Student: The target is a transcriptional regulator from Actinomycetes, or possibly one domain of it: MAGKLLYRDIVPYETPSSLSALHGPASGVLELPITVHWGPSRRFDLSDTGQRRMAYRALVREGTPEVQEALLNETLLRAEWAELILPERCRALWEERFPELAA

The starting antibody Fv, numbered sequentially along each chain, is: VH: EVQLVESGGGLVQPGGSLRLSCAASGFTSDDASDHWVRQAPGKGLEWVAGIYSFLGRTYYADSVKGRFTISADTSKNTAYLQMNSLRAEDTAVYYCARSENADTDIFEYWGQGTLVTVSS VL: DIQMTQSPSSLSASVGDRVTITCRASQFIDDEFLAWYQQKPGKAPKLLIYGASNLHSGVPSRFSGSGSGTDFTLTISSLQPEDFATYYCQQHSSRPYTFGQGTKVEIK

Predicted complex (target, then binder):
């Protein structure tokens, strides 16, 4: 327990400067940077619910503010937020910073 | 030795209440989550509620929301499930389960279970 | 809610048999959040596999897991007497966390 490194301690969670700064695409295919997604495919079809949620989960969990602002769309994020399964510390951080996501 | 021990089960009439306890020992993580999972006789497993004490966050299955309350006393290493307005369909063995990493919620440890019977 | 459907619901097998159990999710899930549990009568479930394919500490290497997306498999390469039990898959990708209905493995 004391001194144990947790996944989140190794890869800290970050948030965008604001939700209104999220200017990513609302449709089409989203390509994620290697730094965010380590799988064999880094292209996600935003029209497919499963693929969209995988991409959004990865961006929220692993993205820097700059990547999050470039690739997440504010309207989609607000609509999807309740359905994203996130590490609990990550979810808590974002909801503390942006209480409107918990509404 | 790492151990979870449930208590508080018993026979209760519909509309009644029970409080279950899950006493934890031997655990060292500050980032653990505690959960209740129930199993009706001859049936499968159903997640009921979870608590993330270090964040002050709780979650419930829709079937129990508003009737059950999960809580914890970290000074006693004990989680609780307050069950109100009990119904026949709440009859089950109630297990407490623990994840030592709340960000994954892999249920690594389980108690032995405590039986709750709701019958008139 | 994500429904998890296991197949078969029960099977009979002999010691030494290869056993395969499947689990299908009603929607796409991240395999990081797929687990398998073993439960013997009158006992609590016991974690076998996490992250779809990772053996939990102390679990024999005859157990393996695979799959991604909506289709997942638990395999026992050579069934042993202590493996006669009920097996559950579980998703913890989306609340409420849900389990499959179980697969009972019985002695032939």
């Amino acid at each position: 327990m004391a001194g144990k490194l947790l996944y989140r301690d190794i890869v800290p969670y970050e948030t965008p400067s604001s939700l209104s700064a999220l200017h990513g695409p609302a449709s089409g295919v989203l390509e994620l940077p290697i730094t965010v997604h380590w799988g064999p495919s880094r292209r996600f079809d935003l029209s497919d619910t499963g693929q969209r949620r995988m991409a959004y989960r990865a961006l929220v969990r692993e993205g820097t503010p700059e990547v999050q602002e470039a690739l997440l769309n504010e309207t989609l994020l607000r609509a999807e937020w309740a359905e994203l399964i996130l590490p609990e510390r990550c979810r808590a951080l974002w909801e503390e910073r942006f209480p409107e996501l918990a509404a | 030795e790492v151990q979870l021990v449930e208590s508080g089960g018993g026979l209760v009439q519909p509309g009644g209440s029970l409080r279950l306890s899950c006493a934890a020992s031997g655990f060292t993580s500050d980032d653990a989550s505690d959960h209740w999972v129930r199993q009706a006789p001859g049936k499968g497993l159903e997640w009921v509620a979870g608590i993330y004490s270090f964040l002050g966050r709780t979650y419930y299955a829709d079937s129990v929301k508003g009737r059950f309350t999960i809580s914890a006393d970290t000074s006693k290493n004990t989680a609780y499930l307050q069950m109100n307005s009990l119904r026949a369909e709440d009859t089950a063995v109630y297990y407490c389960a623990r994840s030592e990493n709340a960000d994954t919620d892999i249920f690594e440890y389980w108690g032995q279970g405590t039986l709750v019977t709701v019958s008139s | 809610d994500i429904q998890m459907t296991q197949s078969p619901s029960s099977l009979s097998a002999s010691v030494g048999d290869r056993v395969t159990i499947t689990c299908r999710a009603s929607q796409f899930i991240d395999d990081e959040f797929l687990a398998w549990y073993q439960q013997k009568p009158g006992k609590a479930p016991k974690l076998l596999i996490y992250g779809a394919s990772n053996l939990h500490s102390g679990v024999p290497s005859r157990f393996s897991g695979s799959g991604s997306g909506t289709d997942f498999t638990l395999t026992i390469s050579s069934l042993q007497p202590e493996d006669f039990a009920t097996y559950y898959c579980q998703q913890h990708s989306s609340r409420p966390y849900t389990f499959g209905q179980g697969t009972k493995v019985e002695i032939k």

All structures and outcomes here are computed, with none measured experimentally.

What happens with VH D31E and D103F?

Tutor: VH Asp31 touches target Arg8 and salt-bridges Arg89, while VH Asp103 hydrogen-bonds to target Tyr13 and the Glu88 and Arg89 backbone. The variant is predicted to be damaging. No reliable binding mode emerges, but a phenyl ring cannot replace those hydrogen bonds, which may contribute.

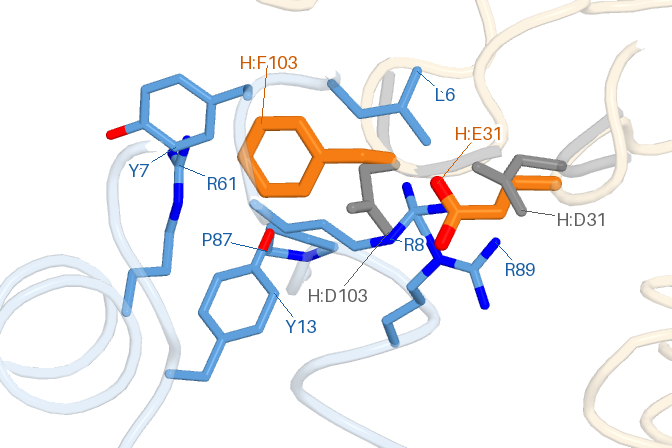
VH D103F and D31E on the earlier pose near target Arg8, Tyr13 and Arg89, with old side chains gray, new ones orange and target residues blue. Dashes in these pictures mark polar contacts in a single prediction; the text counts only contacts that most of the models share.

Student: What about VH S29G, Y59D and D103N?

Tutor: VH Ser29 has no stable contact, Tyr59 hydrogen-bonds to target Glu88, and VH Asp103 holds the neighboring target backbone. Together the substitutions are expected to hurt. Their contacts are uncertain, though VH Asp59 could repel target Glu88.

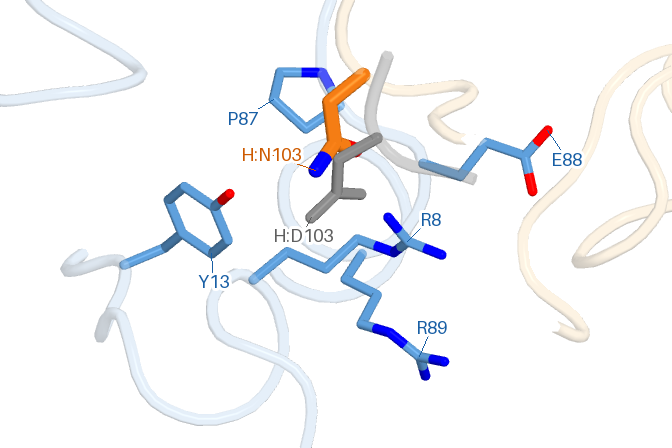
VH D103N beside target Tyr13, Glu88 and Arg89.

Student: And VH Y52L with VL F28P?

Tutor: VH Tyr52 rests against target Glu88, while VL Phe28 has no lasting partner. This pair is computed to be unfavorable. Without a dependable pose, the contacts cannot explain why.

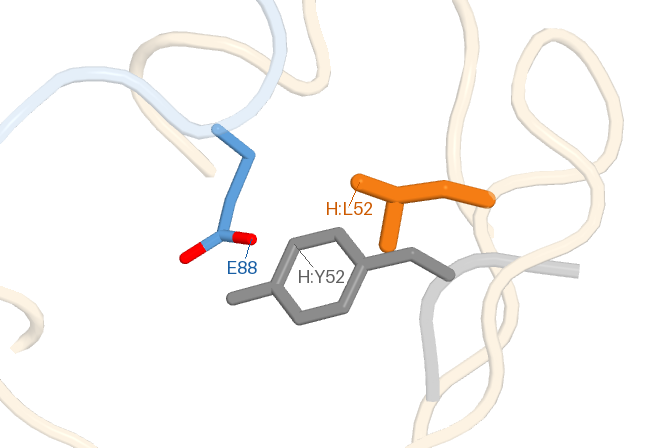
VH Y52L with target Glu88.

Student: How do VH Y59W and VL R95Y fare?

Tutor: Both original residues engage target Glu88, VH Tyr59 by a hydrogen bond and VL Arg95 by a salt bridge. Replacing them is predicted to impair binding. The new geometry is unresolved, but the carboxylate plausibly misses the hydroxyl, the positive charge or both.

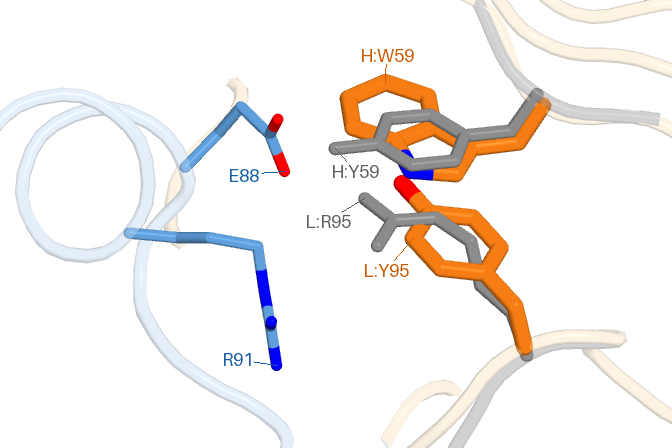
VH Y59W and VL R95Y on the earlier pose, near target Glu88 and Arg91.

Student: What of VH L55N and D103Y with VL S94V?

Tutor: VH Leu55 lies against target Glu88 and Ala92, VH Asp103 against target Pro87 and Arg89, and VL Ser94 against target Ile85. The variant is expected to hurt, so the starting sequence remains the working design. Its placement is unclear, though tyrosine may be too bulky for the aspartate's site.

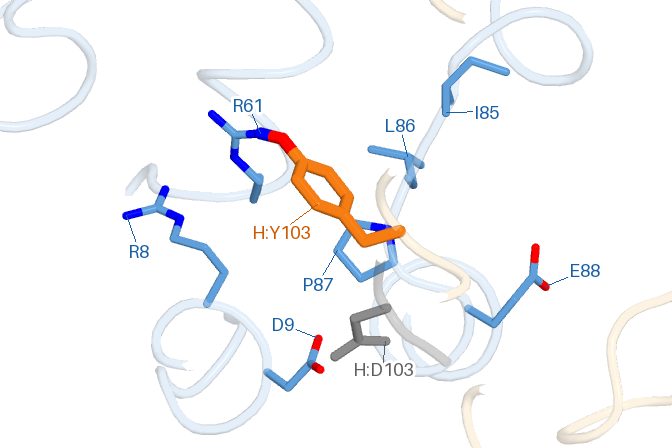
VH D103Y among target Arg61, Ile85, Pro87 and Glu88.

Student: Suppose VH F54W accompanies D103N?

Tutor: VH Phe54 and Asp103 both contact target Arg89. The combination is computed to be unfavorable, with no trustworthy pose. Asparagine keeps aspartate's shape, so charge may matter, but D103N never appears alone.

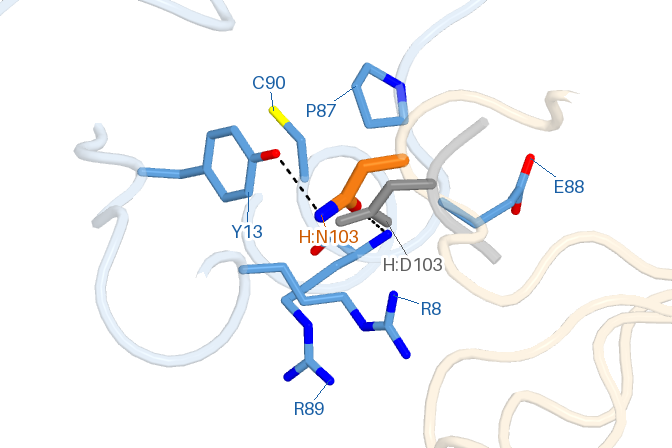
VH D103N near target Tyr13, Pro87 and Arg89.

Student: What do VH L55F and VL F33L do?

Tutor: VH Leu55 touches target Glu88 and Ala92, while VL Phe33 only grazes target Arg57 and Arg61. This variant is predicted to improve binding greatly and becomes the working design.

VH Phe55 keeps the same partners, and VL Leu33 settles against target Arg57 and Ile85. The pose shifts, bringing VL Phe28 onto target Gln51 and VL Asp30 onto target Met54, while some VH contacts lapse. The smaller leucine may let VL sit closer, although neither substitution is isolated.

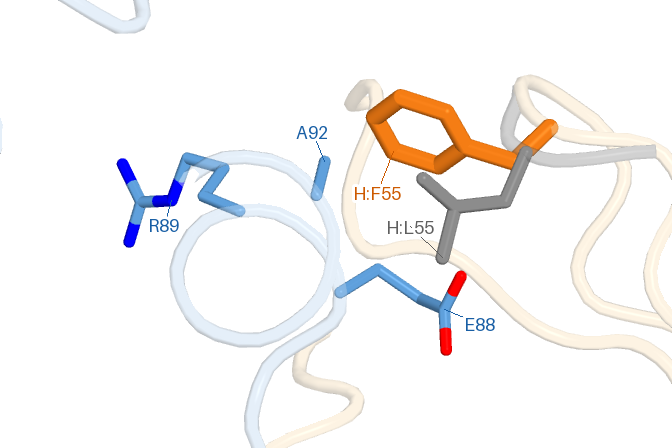
VH L55F near target Glu88, Arg89 and Ala92, with the old binder laid onto the new pose.

Student: How about VH R57F and D103Y with VL Y97F?

Tutor: VH Arg57 salt-bridges target Glu88 and Glu95. VH Asp103 now has a backbone hydrogen bond with the target's own Arg57, and VL Tyr97 brushes target Ile85. The variant is predicted to be severely damaging. It cannot be placed reliably, but aromatic rings probably substitute poorly for charges on this polar surface.

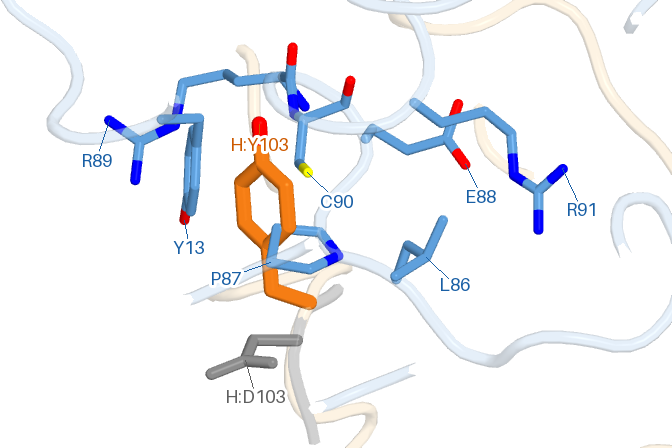
VH D103Y on the earlier pose, near target Tyr13, Pro87 and Glu88.

Student: And VH R57K with VL F28Y?

Tutor: Besides its salt bridges, VH Arg57 lies against target Arg91, and VL Phe28 covers target Gly50 and Gln51. These substitutions are expected to hurt badly, and the new contacts are undetermined. Lysine may lack the reach and flat, hydrogen-bonding tip of arginine, or the added tyrosine hydroxyl may fit poorly.

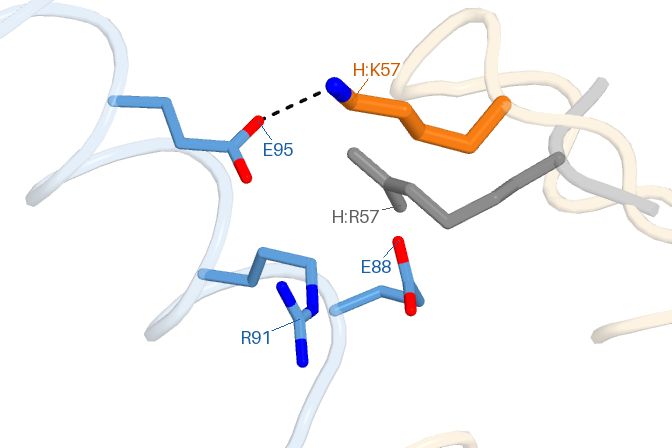
VH R57K with target Glu88, Arg91 and Glu95.

Student: What follows from VH S53T and A102P?

Tutor: VH Ser53 has no consistent contact, and Ala102 touches target Pro87. The pair is computed to be favorable and is carried forward. VH Thr53 still lacks a partner, and Pro102 merely skims target Leu86, Pro87 and Glu88. Contacts do not explain the gain, though proline might stiffen its loop in a useful shape.

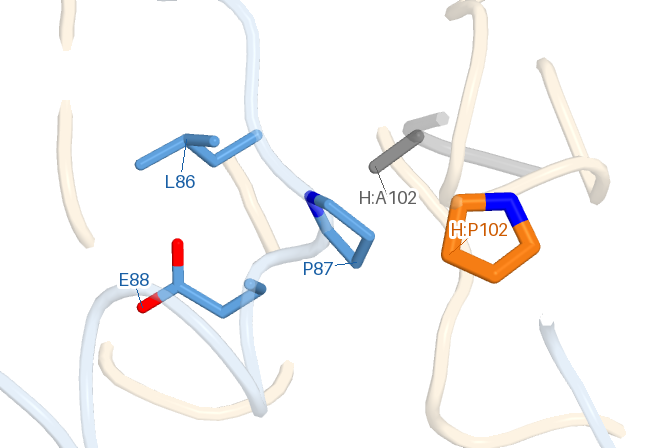
VH A102P beside target Leu86, Pro87 and Glu88.

Student: What about VH F54Y with F55L?

Tutor: VH Phe54 leans on target Arg89 in the working design, and VH Phe55 on target Glu88 and Ala92. The variant is predicted to be advantageous, and both substitutions stay.

VH Tyr54 spans target Glu88, Arg89 and Ala92, while the restored VH Leu55 hardly reaches that alanine. VH Pro102 also meets target Arg8. Tyrosine may take over its neighbor's packing, making a second ring unnecessary.

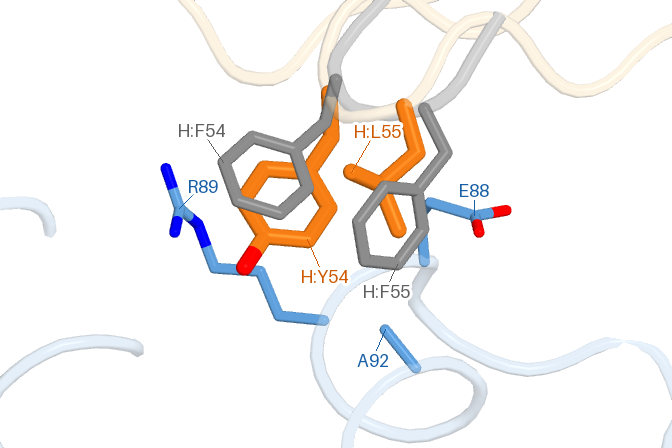
VH F54Y and F55L with target Glu88, Arg89 and Ala92.

Student: And VH D30S and Y52G with VL L34F?

Tutor: VH Asp30 currently salt-bridges target Arg89, VH Tyr52 touches target Glu88, and VL Leu34 has no stable contact. This set is expected to help and joins the working design.

VH Ser30 hydrogen-bonds to target Arg89, and VL Phe34 remains without a partner. VH Gly52 scarcely meets target Glu88, but VH Tyr54 and Leu55 gain backbone hydrogen bonds with it. Removing the ring may let the loop approach, though the credit cannot be divided.

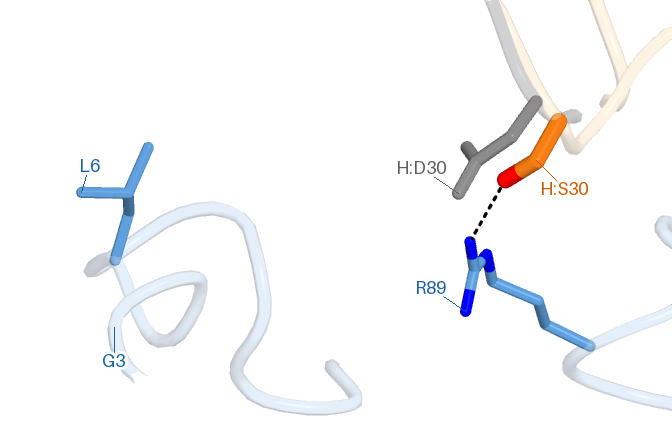
VH D30S near target Gly3, Leu6 and Arg89.

Student: What comes of VH D31H, T104D and D105V?

Tutor: VH Asp31 salt-bridges target Arg89, VH Thr104 grazes target Arg57, and VH Asp105 has no regular partner. The substitutions are predicted to be tolerated, with no clear gain, so they are not kept.

In a shifted pose, VH Asp104 salt-bridges target Arg8 and VH Val105 brushes target Ile85. VH His31 holds nothing steadily, and VH Ser30 loses its hydrogen bond. Gains and losses may cancel.

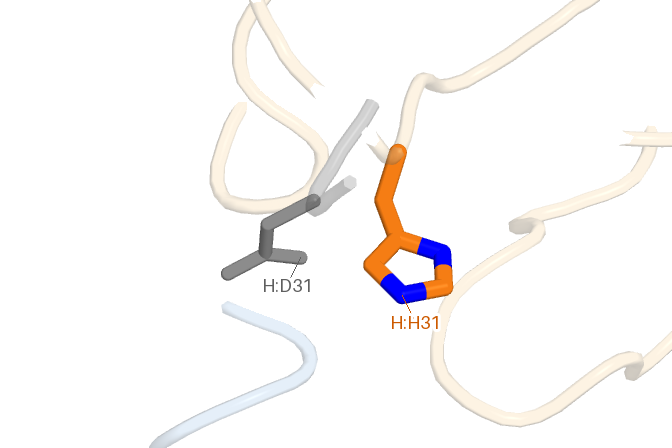
VH D31H, with the old binder laid onto the new pose and no target residue close enough to draw.

Student: How do VH G52Q and L55R fare with VL D30V?

Tutor: VH Gly52 just reaches target Glu88, and VH Leu55 fits against target Glu88, Arg91 and Ala92. VL Asp30 touches target Met54 and salt-bridges target Arg57. The result is computed to be strongly unfavorable.

VH Gln52 contacts target Glu88, VH Arg55 retains only target Ala92, and VL Val30 only target Met54. VH 54, 55 and 57 lose their backbone hydrogen bonds with target Glu88. Those losses and the missing VL salt bridge probably outweigh a regained bridge between VH Arg57 and that glutamate.

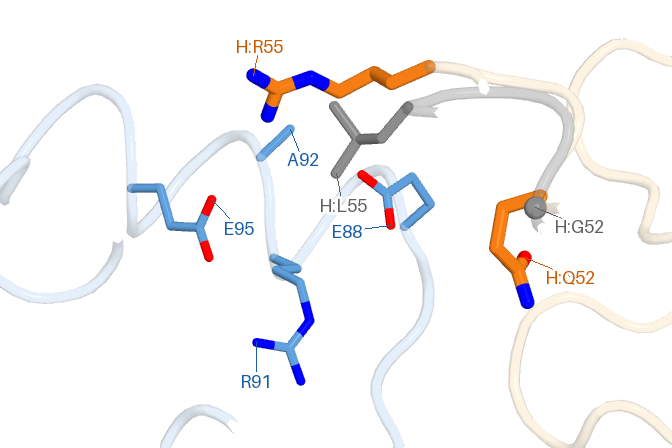
VH L55R and G52Q with target Glu88, Arg91, Ala92 and Glu95.

Student: What about VH R57Q with VL R95I?

Tutor: VH Arg57 salt-bridges target Glu95, lies against Arg91 and shares a backbone hydrogen bond with Glu88. VL Arg95 now touches target Ile85. The variant is predicted to impair binding greatly.

VH Gln57 only skims target Glu88 and Arg91, and VL Ile95 hardly meets target Ile85. Losing the bridge to target Glu95 is a likely cost, apparently not repaid by a new one between VH Asp31 and target Arg8.

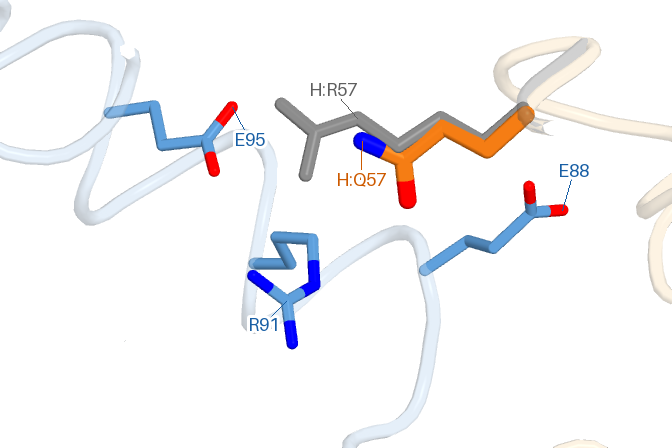
VH R57Q beside target Glu88, Arg91 and Glu95.

Student: Which design is best overall?

Tutor: The working design with VH D30S, Y52G, S53T, F54Y and A102P plus VL F33L and L34F. Its interface is confidently modelled, and it is predicted to bind far better than the start: VH: EVQLVESGGGLVQPGGSLRLSCAASGFTSSDASDHWVRQAPGKGLEWVAGIGTYLGRTYYADSVKGRFTISADTSKNTAYLQMNSLRAEDTAVYYCARSENPDTDIFEYWGQGTLVTVSS VL: DIQMTQSPSSLSASVGDRVTITCRASQFIDDELFAWYQQKPGKAPKLLIYGASNLHSGVPSRFSGSGSGTDFTLTISSLQPEDFATYYCQQHSSRPYTFGQGTKVEIK

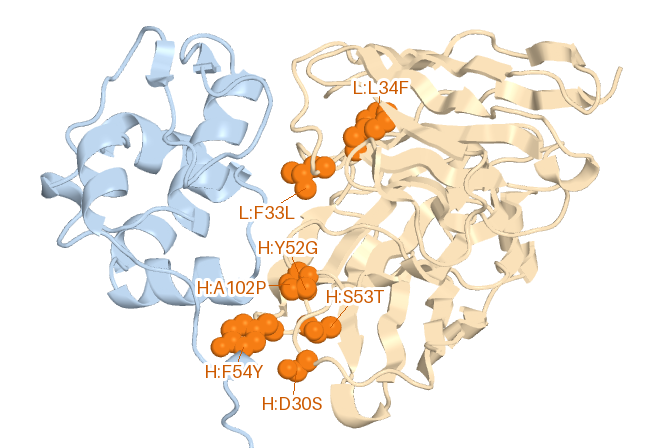
The final complex, with the target pale blue, the binder pale orange and side chains differing from the start as orange spheres.

Student: What does this target want from a binder?

Tutor: The predictions favor acids facing its arginines: VH Asp31 at target Arg89, VH Asp103 at target Arg61, VL Asp30 at target Arg57, and VL Glu32 between the latter two. Target Glu95 calls for the opposite charge, supplied by VH Arg57.

They also favor backbone hydrogen bonds between target Glu88 and VH Tyr54, Leu55 and Arg57, with glycine at VH 52 perhaps leaving room. Nonpolar side chains complete the fit: VL Phe28 at target Gly50, Gln51 and Met54, VL Leu33 at target Ile85, and VH Pro102 at target Pro87.

They argue against replacing VH Arg57 or Asp103, even conservatively, and against crowding VH 52 and 55 while removing the acid at VL 30. Each warning rests on combined substitutions, so individual blame remains an inference.